Q: The target is an ATP-grasp domain-containing protein from Bacillota: MKLITFNPFRTIGIPKVSYIKPENMFKEIEKIKEADYILFPEYWQVNTLVYGLKKKIFPNISTYQLGHNKIETTRALQAIFPKSVPYTQILGKDNINIETIEEEFSYPLVAKEIKNSMGRGVFLVEDRKQLRSYIDNNEILYIQERLPIDRDIRIVYVGNQVIGSYWRIAGEGQFHNNIAKGASYDYDNVPEEAIKLVEDIARELNINHAGFDVAVVDNRLYVLEYNVMFGNEGLRNIGVEVEKYIQEYINNDPDFTPSNPTFPRAS

The starting binder is this nanobody: QLQLVESGGGLVQAGGSLRLSCTASGSDGPMGWFRQGPGKEREFVAYIESGASGDYYADSVKGRFTISRDNAKNTLYLQMNSLKSEDTAVYYCAAAASDSDQDAVVWGKGTRVTVSS

In silico complex, binder last:
């Protein structure tokens, strides 16, 4: 099997993987055409690789398409798992005023930028001044209720299974809907219902590589975020090697069907 | 803005040692060393997390190479002992700029290591 990666940090431990710098893609087209699998392309490469060159990619195209755009993730979850989505409004800037948002939400509220960035695309908005700043800087508004949590659950799904899960416990200064940087980890007592929810979501949406962030409030489960790329530290602390599961999935006849993207059905 | 500068390469006799250094401004993510031998593709050598899970090594270098970092000096090290002619390569320092859904890999310019028999 001929493997090419565009991200060598994501394929450490996978044997016989050739690295190509993403910016050299078009200089190396013949080598890419000969590959059996393309690992960890950048988002801008995905459509050319899958639709142009007809290559198998890992993560798969459904994972990239839903993970690239918070709107697409939220709408998919609202359609198939509505009870597991925090109250969220996605609004165009031109047709809304600040009073309308304040009628639907109490401060503090959560605002997100459409494109994912680590820790920079999720804001706790504490007052009207901060809400004005968010509105002024964004054409599409993603507004979400704040959940009263001091921890969330990272649940990692790779290939066709959950490979690990752990609590992330907020440090000083973190807000409740984004518990990422500086968190401490607890590997005990992750609710089986949260793991089951993530399995159901990943199977329904055809996701094969993601970190899900799940909150528990009054025995309800909320999916806060879905990240195509996740940090490996939490799982390495307990001896879980993500690359082993990637290799097993690739080697066990992963199916790239059909030639067009597959969209999950609402159930 | 993350920049990586390697040093410490040179000519060494088989069985000898070298220590490579990589100065990195502002990196708090994982870092690693990769190498590209003559006529070969770039390959993984060693990797170090910023947090609790220390280090990881390619099988070909286990027991001979040690990766470490000094966060106070913003410097990544690769101690290379018991060098073999097969270790001849350009060695590249690399850092992940982010753990998000679009990781960027920042590379140094490389430092040449030549192991003579």
């Amino acid at each position: 099997m001929k493997l090419i990666t565009f991200n060598p940090f994501r394929t450490i431990g996978i044997p016989k993987v050739s690295y190509i710098k993403p910016e050299n893609m078009f200089k190396e087209i013949e080598k890419i055409k000969e590959a059996d699998y393309i690992l960890f392309p950048e988002y801008w490469q995905v459509n050319t690789l899958v639709y142009g060159l007809k290559k198998k990619i890992f993560p798969n195209i459904s994972t990239y398409q839903l993970g690239h755009n918070k709107i697409e993730t939220t709408r998919a979850l609202q359609a198939i798992f509505p009870k597991s989505v925090p109250y969220t409004q996605i609004l165009g800037k031109d047709n809304i005023n600040i009073e309308t948002i304040e009628e639907e939400f109490s401060y503090p509220l959560v605002a997100k930028e459409i494109k994912n960035s680590m820790g920079r695309g999720v804001f706790l908005v504490e007052d009207r001044k901060q809400l004005r700043s968010y509105i002024d800087n964004n054409e599409i508004l993603y507004i979400q209720e704040r959940l009263p949590i001091d921890r969330d659950i990272r649940i990692v799904y790779v290939g066709n299974q959950v490979i690990g899960s752990y609590w992330r416990i907020a440090g000083e200064g973190q807000f409740h809907n984004n518990i990422a940087k500086g968190a401490s980890y607890d590997y005990d007592n992750v609710p089986e219902e949260a793991i089951k929810l993530v399995e159901d979501i990943a199977r329904e949406l055809n996701i094969n590589h993601a970190g899900f962030d799940v909150a528990v409030v009054d025995n309800r489960l909320y999916v806060l975020e879905y990240n195509v790329m996740f940090g490996n530290e939490g799982l390495r602390n307990i001896g879980v090697e993500v690359e082993k599961y990637i290799q097993e999935y690739i080697n066990n006849d992963p199916d790239f069907t059909p030639s067009n993207p597959t969209f999950p059905r609402a159930s | 803005q993350l920049q990586l500068v390697e040093s410490g390469g040179g000519l060494v006799q088989a069985g000898g040692s070298l220590r490579l250094s990589c100065t990195a401004s502002g990196s708090d993510g994982p870092m690693g060393w990769f190498r590209q031998g003559p006529g070969k593709e770039r390959e993984f050598v060693a990797y170090i997390e910023s947090g609790a899970s220390g280090d990881y090594y390619a099988d070909s270098v286990k027991g001979r190479f040690t990766i470490s970092r000094d966060n106070a000096k913003n410097t990544l090290y690769l101690q290379m002992n018991s060098l073999k002619s097969e270790d001849t390569a350009v060695y590249y320092c690399a850092a992940a700029a982010s753990d998000s859904d679009q990781d960027a890999v920042v590379w140094g310019k490389g430092t040449r290591v030549t192991v003579s028999s």

A: All structures and binding outcomes discussed here are computed, not measured.

Q: Numbering sequentially along each chain, what happens with alanine in place of the binder's Ser100 and threonine in place of Asp101?

A: The mutant ranks about level with the starting design, which stays the baseline. Both positions lie in CDR3, the third binding loop, and initially only graze the target. Ala100 remains peripheral, while Thr101 makes a backbone hydrogen bond to target Tyr43. Binder Asp103 also gains a hydrogen bond to target Asn7, without evident benefit.

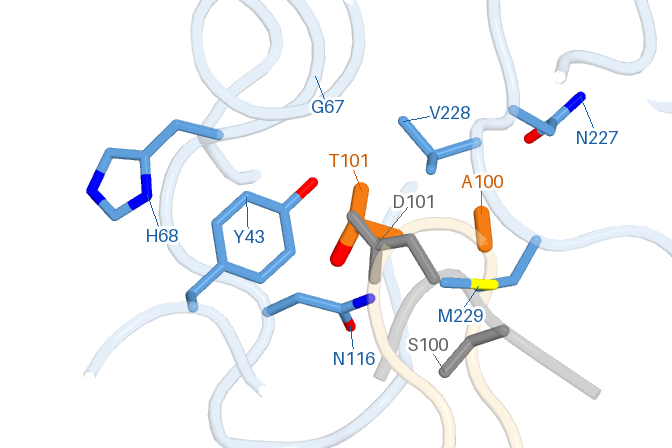
Threonine in place of Asp101 and alanine in place of Ser100 (old side chains gray, new orange), with target residues including Tyr43, His68 and Met229 in blue. Dashes in these pictures mark polar contacts in a single prediction; only those that persist from model to model count as bonds in the text.

Q: What about phenylalanine in place of Tyr56 and alanine in place of Ser98?

A: The calculation has no real preference, so the baseline stands. Phe56, beside CDR2, keeps tyrosine's packing against target Ile12 and adds Gly13, while Ala98 loses serine's contact with target Met118. Neither hydroxyl appears essential.

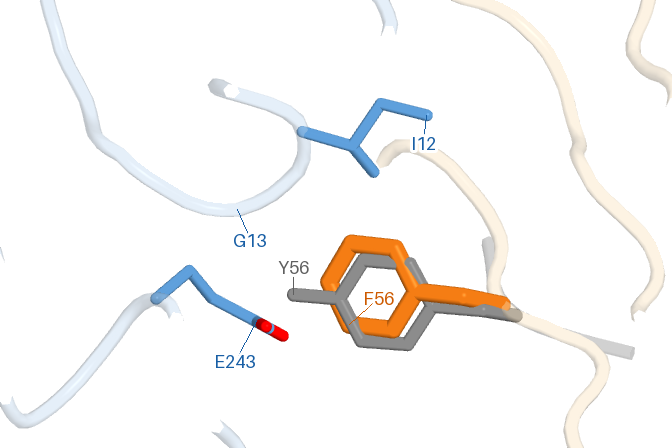
Phenylalanine in place of Tyr56, with target Ile12, Gly13 and Glu243.

Q: And tyrosine in place of Ala94?

A: It ranks lower. At the base of CDR3, alanine rests against target Phe9. Tyrosine reaches Pro8 as well, but elsewhere binder Glu41 loses its salt bridge to target Lys31, and binder Gln102 stops packing against target Tyr43. The larger ring may nudge the rest of the interface out of position.

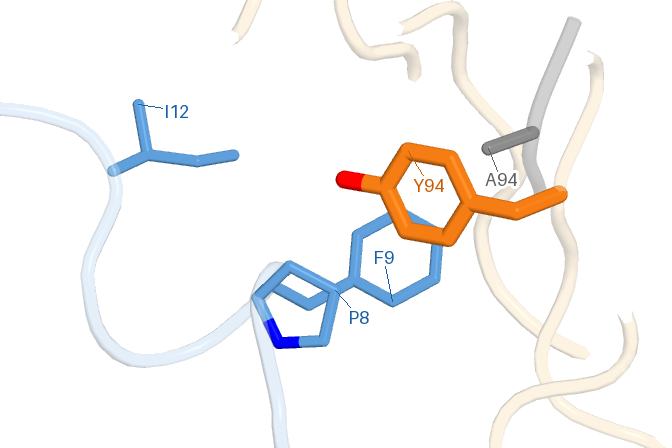
Tyrosine in place of Ala94, with target Pro8, Phe9 and Ile12.

Q: How does glutamine in place of Tyr47 fare?

A: The modelled interaction gets weaker. Both residues, at the edge of CDR2, contact target Phe9 and Ile12, so the contacts alone don't explain it. An aromatic ring plausibly covers these hydrophobic side chains better than a flexible, polar amide does.

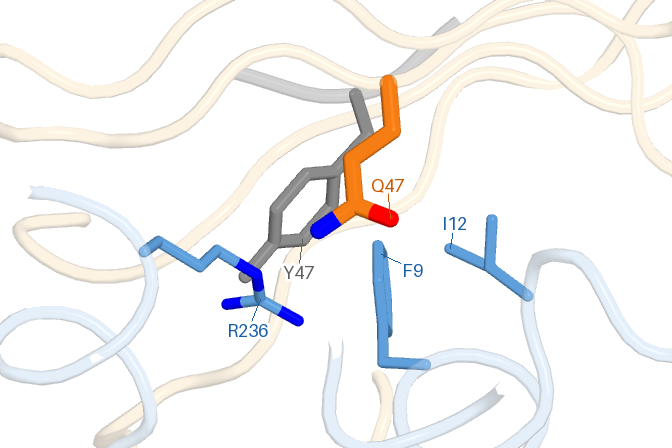
Glutamine in place of Tyr47, with target Phe9, Ile12 and Arg236.

Q: What comes of lysine in place of Asp101 and aspartate in place of Val105?

A: By the model, this mutant is far less likely to bind, and it has no reliable placement on the target. Asp101 was peripheral, whereas Val105, late in CDR3, lay against target Asn7, Pro8 and Phe9. Burying a charge there could be costly, though the charge reversal at 101 may also contribute.

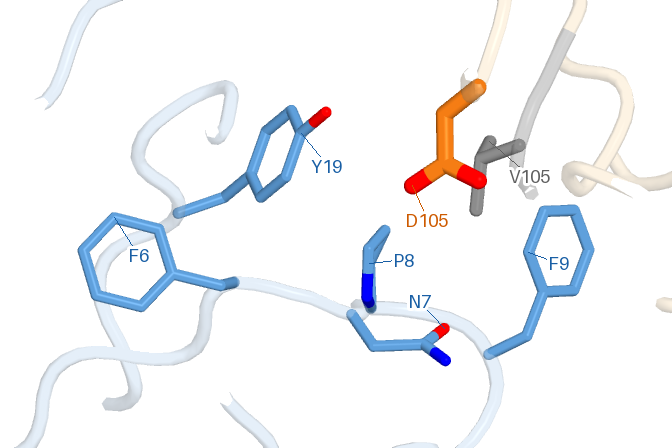
Aspartate in place of Val105, with target residues including Asn7, Pro8 and Phe9.

Q: And lysine in place of Glu49, with tryptophan in place of Ser98?

A: The calculation strongly disfavors the pair. In CDR2, Glu49 formed a salt bridge with target Arg236, and lysine puts a like charge there instead. Position 98 trades target Met118 for Arg10, and the binder shifts. Repulsion and added bulk are both plausible causes.

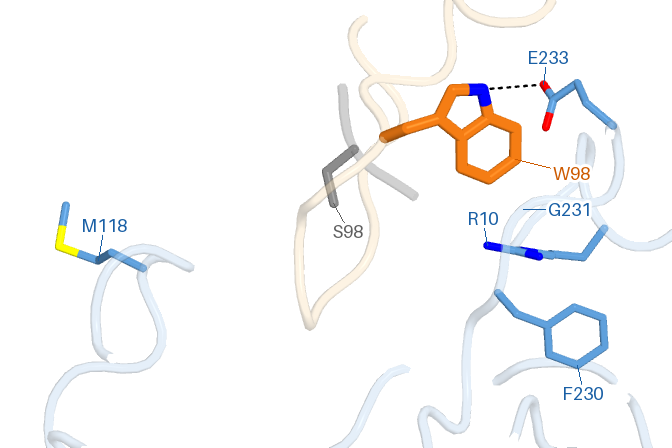
Tryptophan in place of Ser98, with target residues including Arg10 and Met118.

Q: What about tryptophan in place of Tyr56, together with tyrosine in place of Ala94?

A: This ranks far below the baseline. The original residues touched target Ile12 and Phe9 respectively, but the mutant's position is too uncertain to assign contacts. Tyr94 is already unfavorable alone, and enlarging a second residue on the same patch may worsen the crowding.

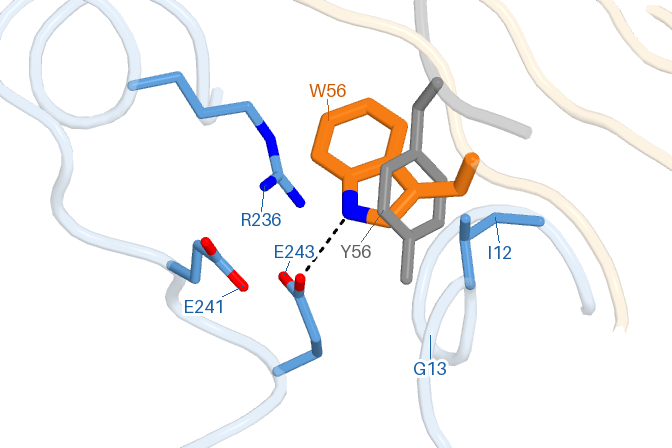
Tryptophan in place of Tyr56, with target residues including Ile12, Gly13 and Arg236.

Q: How does the model treat lysine in place of Gly32 and glutamate in place of Asp99?

A: Binding becomes much less likely in the prediction, with no dependable bound arrangement. Gly32, just after CDR1, brushed target Phe9, and Asp99 in CDR3 lay against target Gly231. A long, charged lysine may fit poorly beside Phe9, but its effect can't be separated from glutamate's.

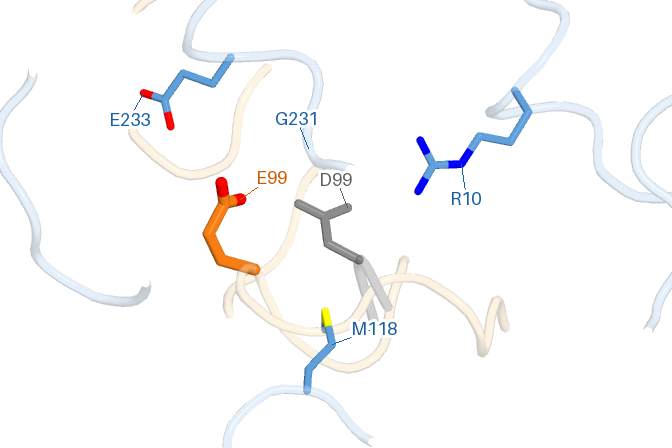
Glutamate in place of Asp99, overlaid on the baseline's pose, with target Arg10, Met118, Gly231 and Glu233.

Q: And alanine in place of Asp99 with tyrosine in place of Gln102?

A: The ranking hardly moves, and the starting design remains the baseline. Ala99 lets go of target Gly231. Gln102 contacted target Glu42 and Tyr43, hydrogen bonding to the latter's backbone, whereas tyrosine leans on target Arg10. The new packing may offset the losses.

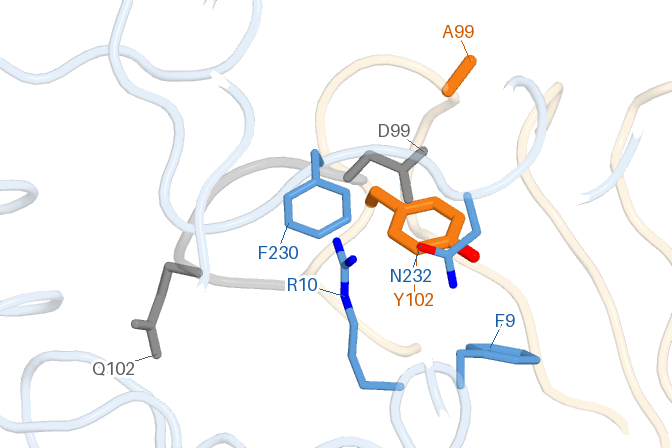
Tyrosine in place of Gln102 and alanine in place of Asp99, with the old binder overlaid on the new pose beside target Phe9, Arg10, Phe230 and Asn232.

Q: What does leucine in place of Ala96 do?

A: The modelled interaction gets stronger, and this mutant becomes the baseline. Like alanine, leucine sits in CDR3 against target Phe9, but its larger hydrophobic side chain probably fills the space more completely. Nearby, binder Asp101 gains a backbone hydrogen bond to target Tyr43, and binder Asp103 a hydrogen bond to target Asn7. Similar bonds brought no gain in the first mutant, which points toward packing as the reason.

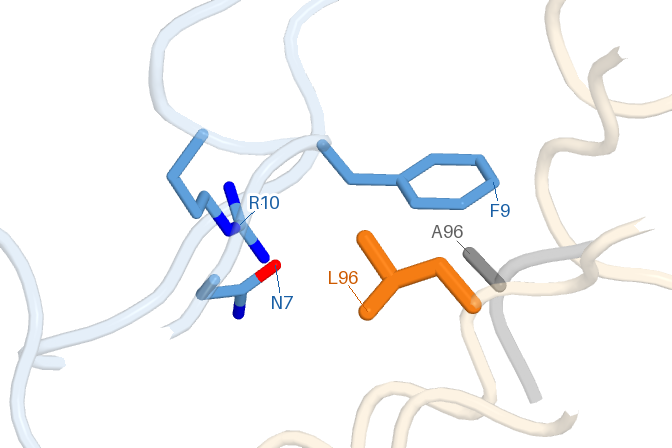
Leucine in place of Ala96, with target Asn7, Phe9 and Arg10.

Q: On that baseline, what about phenylalanine in place of Tyr47 and tyrosine in place of Asp103?

A: Together they rank lower. Phe47 keeps target Phe9 and Ile12 and adds Arg236. Tyr103 spreads over target Arg10, Met229, Phe230 and Gly231, with hydrogen bonds involving backbone at Asn7 and Gly231, but it gives up aspartate's salt bridge to Arg10. Binder Asp101 also loses its bond to target Tyr43. The charge pair may be worth more than the extra packing, although neither change appears alone.

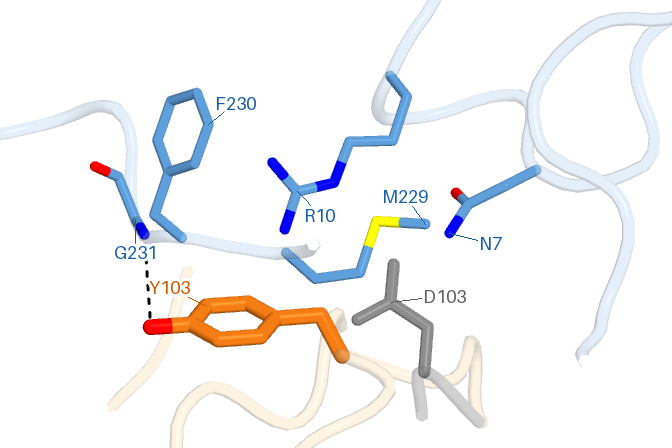
Tyrosine in place of Asp103, with target Asn7, Arg10, Met229, Phe230 and Gly231.

Q: And phenylalanine in place of Leu96?

A: It is disfavored by the calculation, so leucine stays. The ring still meets target Phe9 and also reaches Arg10, so no lost contact explains the drop. Since leucine outranks both alanine and phenylalanine, this space seems to suit an intermediate size or a more adaptable shape.

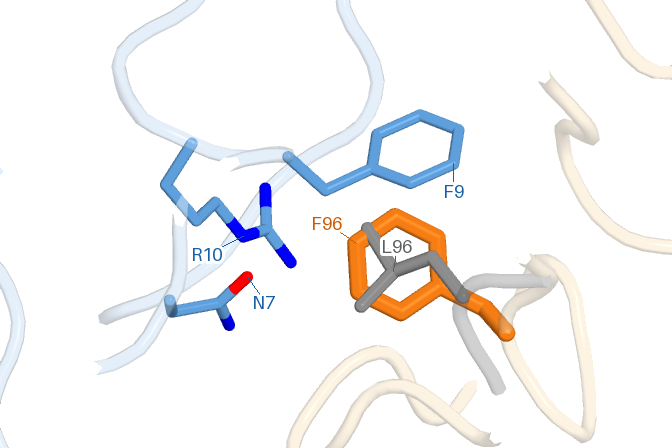
Phenylalanine in place of Leu96, with target Asn7, Phe9 and Arg10.

Q: What happens with valine in place of Asp101 and threonine in place of Val105?

A: This mutant ranks higher, and both changes join Leu96 in the baseline. Val101 gives up the backbone bond to target Tyr43 and only skims His68. Where Val105 contacted just target Phe9 in the previous baseline, Thr105 packs against Pro8 and Phe9 and hydrogen bonds to Asn7 and the Phe9 backbone. Binder Phe34 also reaches target Ile12, and binder Tyr47 gains a hydrogen bond to target Arg236. Threonine's valine-like shape and added hydroxyl seem well matched to this site, but the gain belongs to the pair.

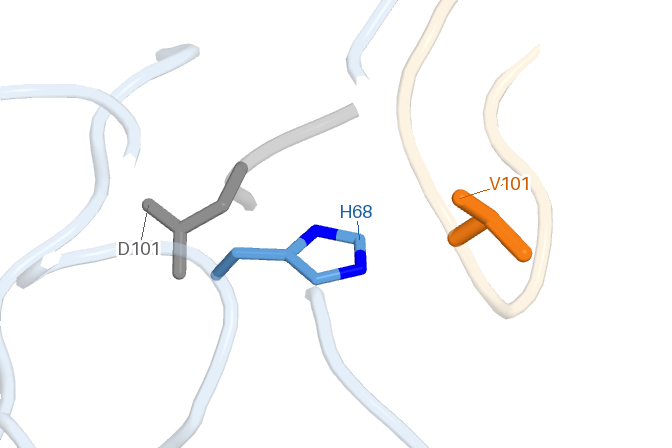
Valine in place of Asp101, with the old binder overlaid on the new pose beside target His68.

Q: How about serine in place of Ala52 and alanine in place of Asp99?

A: The model makes this mutant less likely to bind, so neither change is kept. Position 52, in CDR2, has no persistent target contact either way. Asp99 lightly touched target Ser117, Met118 and Arg120, while Ala99 makes a backbone hydrogen bond to target Arg10. Binder Tyr47 loses its bond to target Arg236, which may contribute, but the local contacts offer no clear explanation.

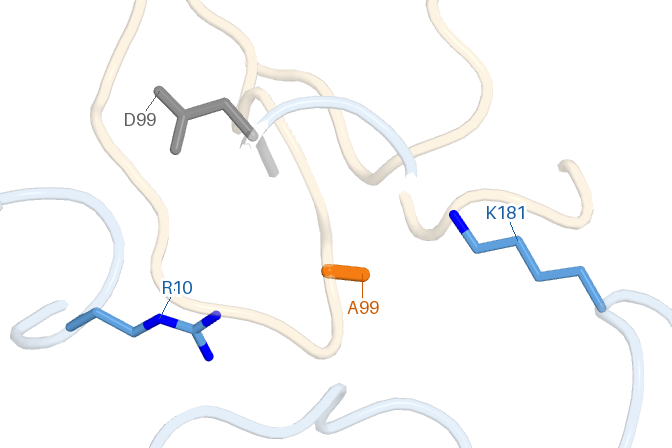
Alanine in place of Asp99, with the old binder overlaid on the new pose beside target Arg10 and Lys181.

Q: Where does that leave the design?

A: The best overall carries leucine in place of Ala96, valine in place of Asp101 and threonine in place of Val105. It ranks far higher than the start, and its interface is predicted with confidence.

Its sequence is: QLQLVESGGGLVQAGGSLRLSCTASGSDGPMGWFRQGPGKEREFVAYIESGASGDYYADSVKGRFTISRDNAKNTLYLQMNSLKSEDTAVYYCAALASDSVQDATVWGKGTRVTVSS

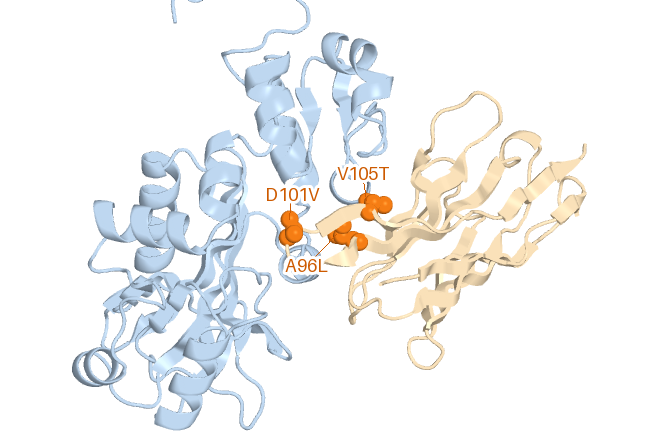
The whole complex, with the target pale blue, the binder pale orange and the side chains that differ from the start as orange spheres.

Q: What does this target want from a binder?

A: The predictions favor a snug hydrophobic cover over target Pro8, Phe9 and Ile12. The binder supplies it with aromatics at 34, 44, 47, 56 and 107, a small alanine at 94 and a medium-sized leucine at 96.

Around that patch, they favor matched polar partners: binder Thr105, accompanied by Val101, for target Asn7 and the Phe9 backbone, and binder Asp103 for target Arg10 and Asn7. Binder Glu41 also pairs with target Lys31, and binder Tyr47 with target Arg236.

They disfavor large rings at binder positions 94 and 96, and glutamine at 47. Less certainly, because the evidence comes from paired changes, they argue against lysine at 32, 49 or 101, aspartate at 105, tryptophan at 56 or 98, and trading away the charge at 103.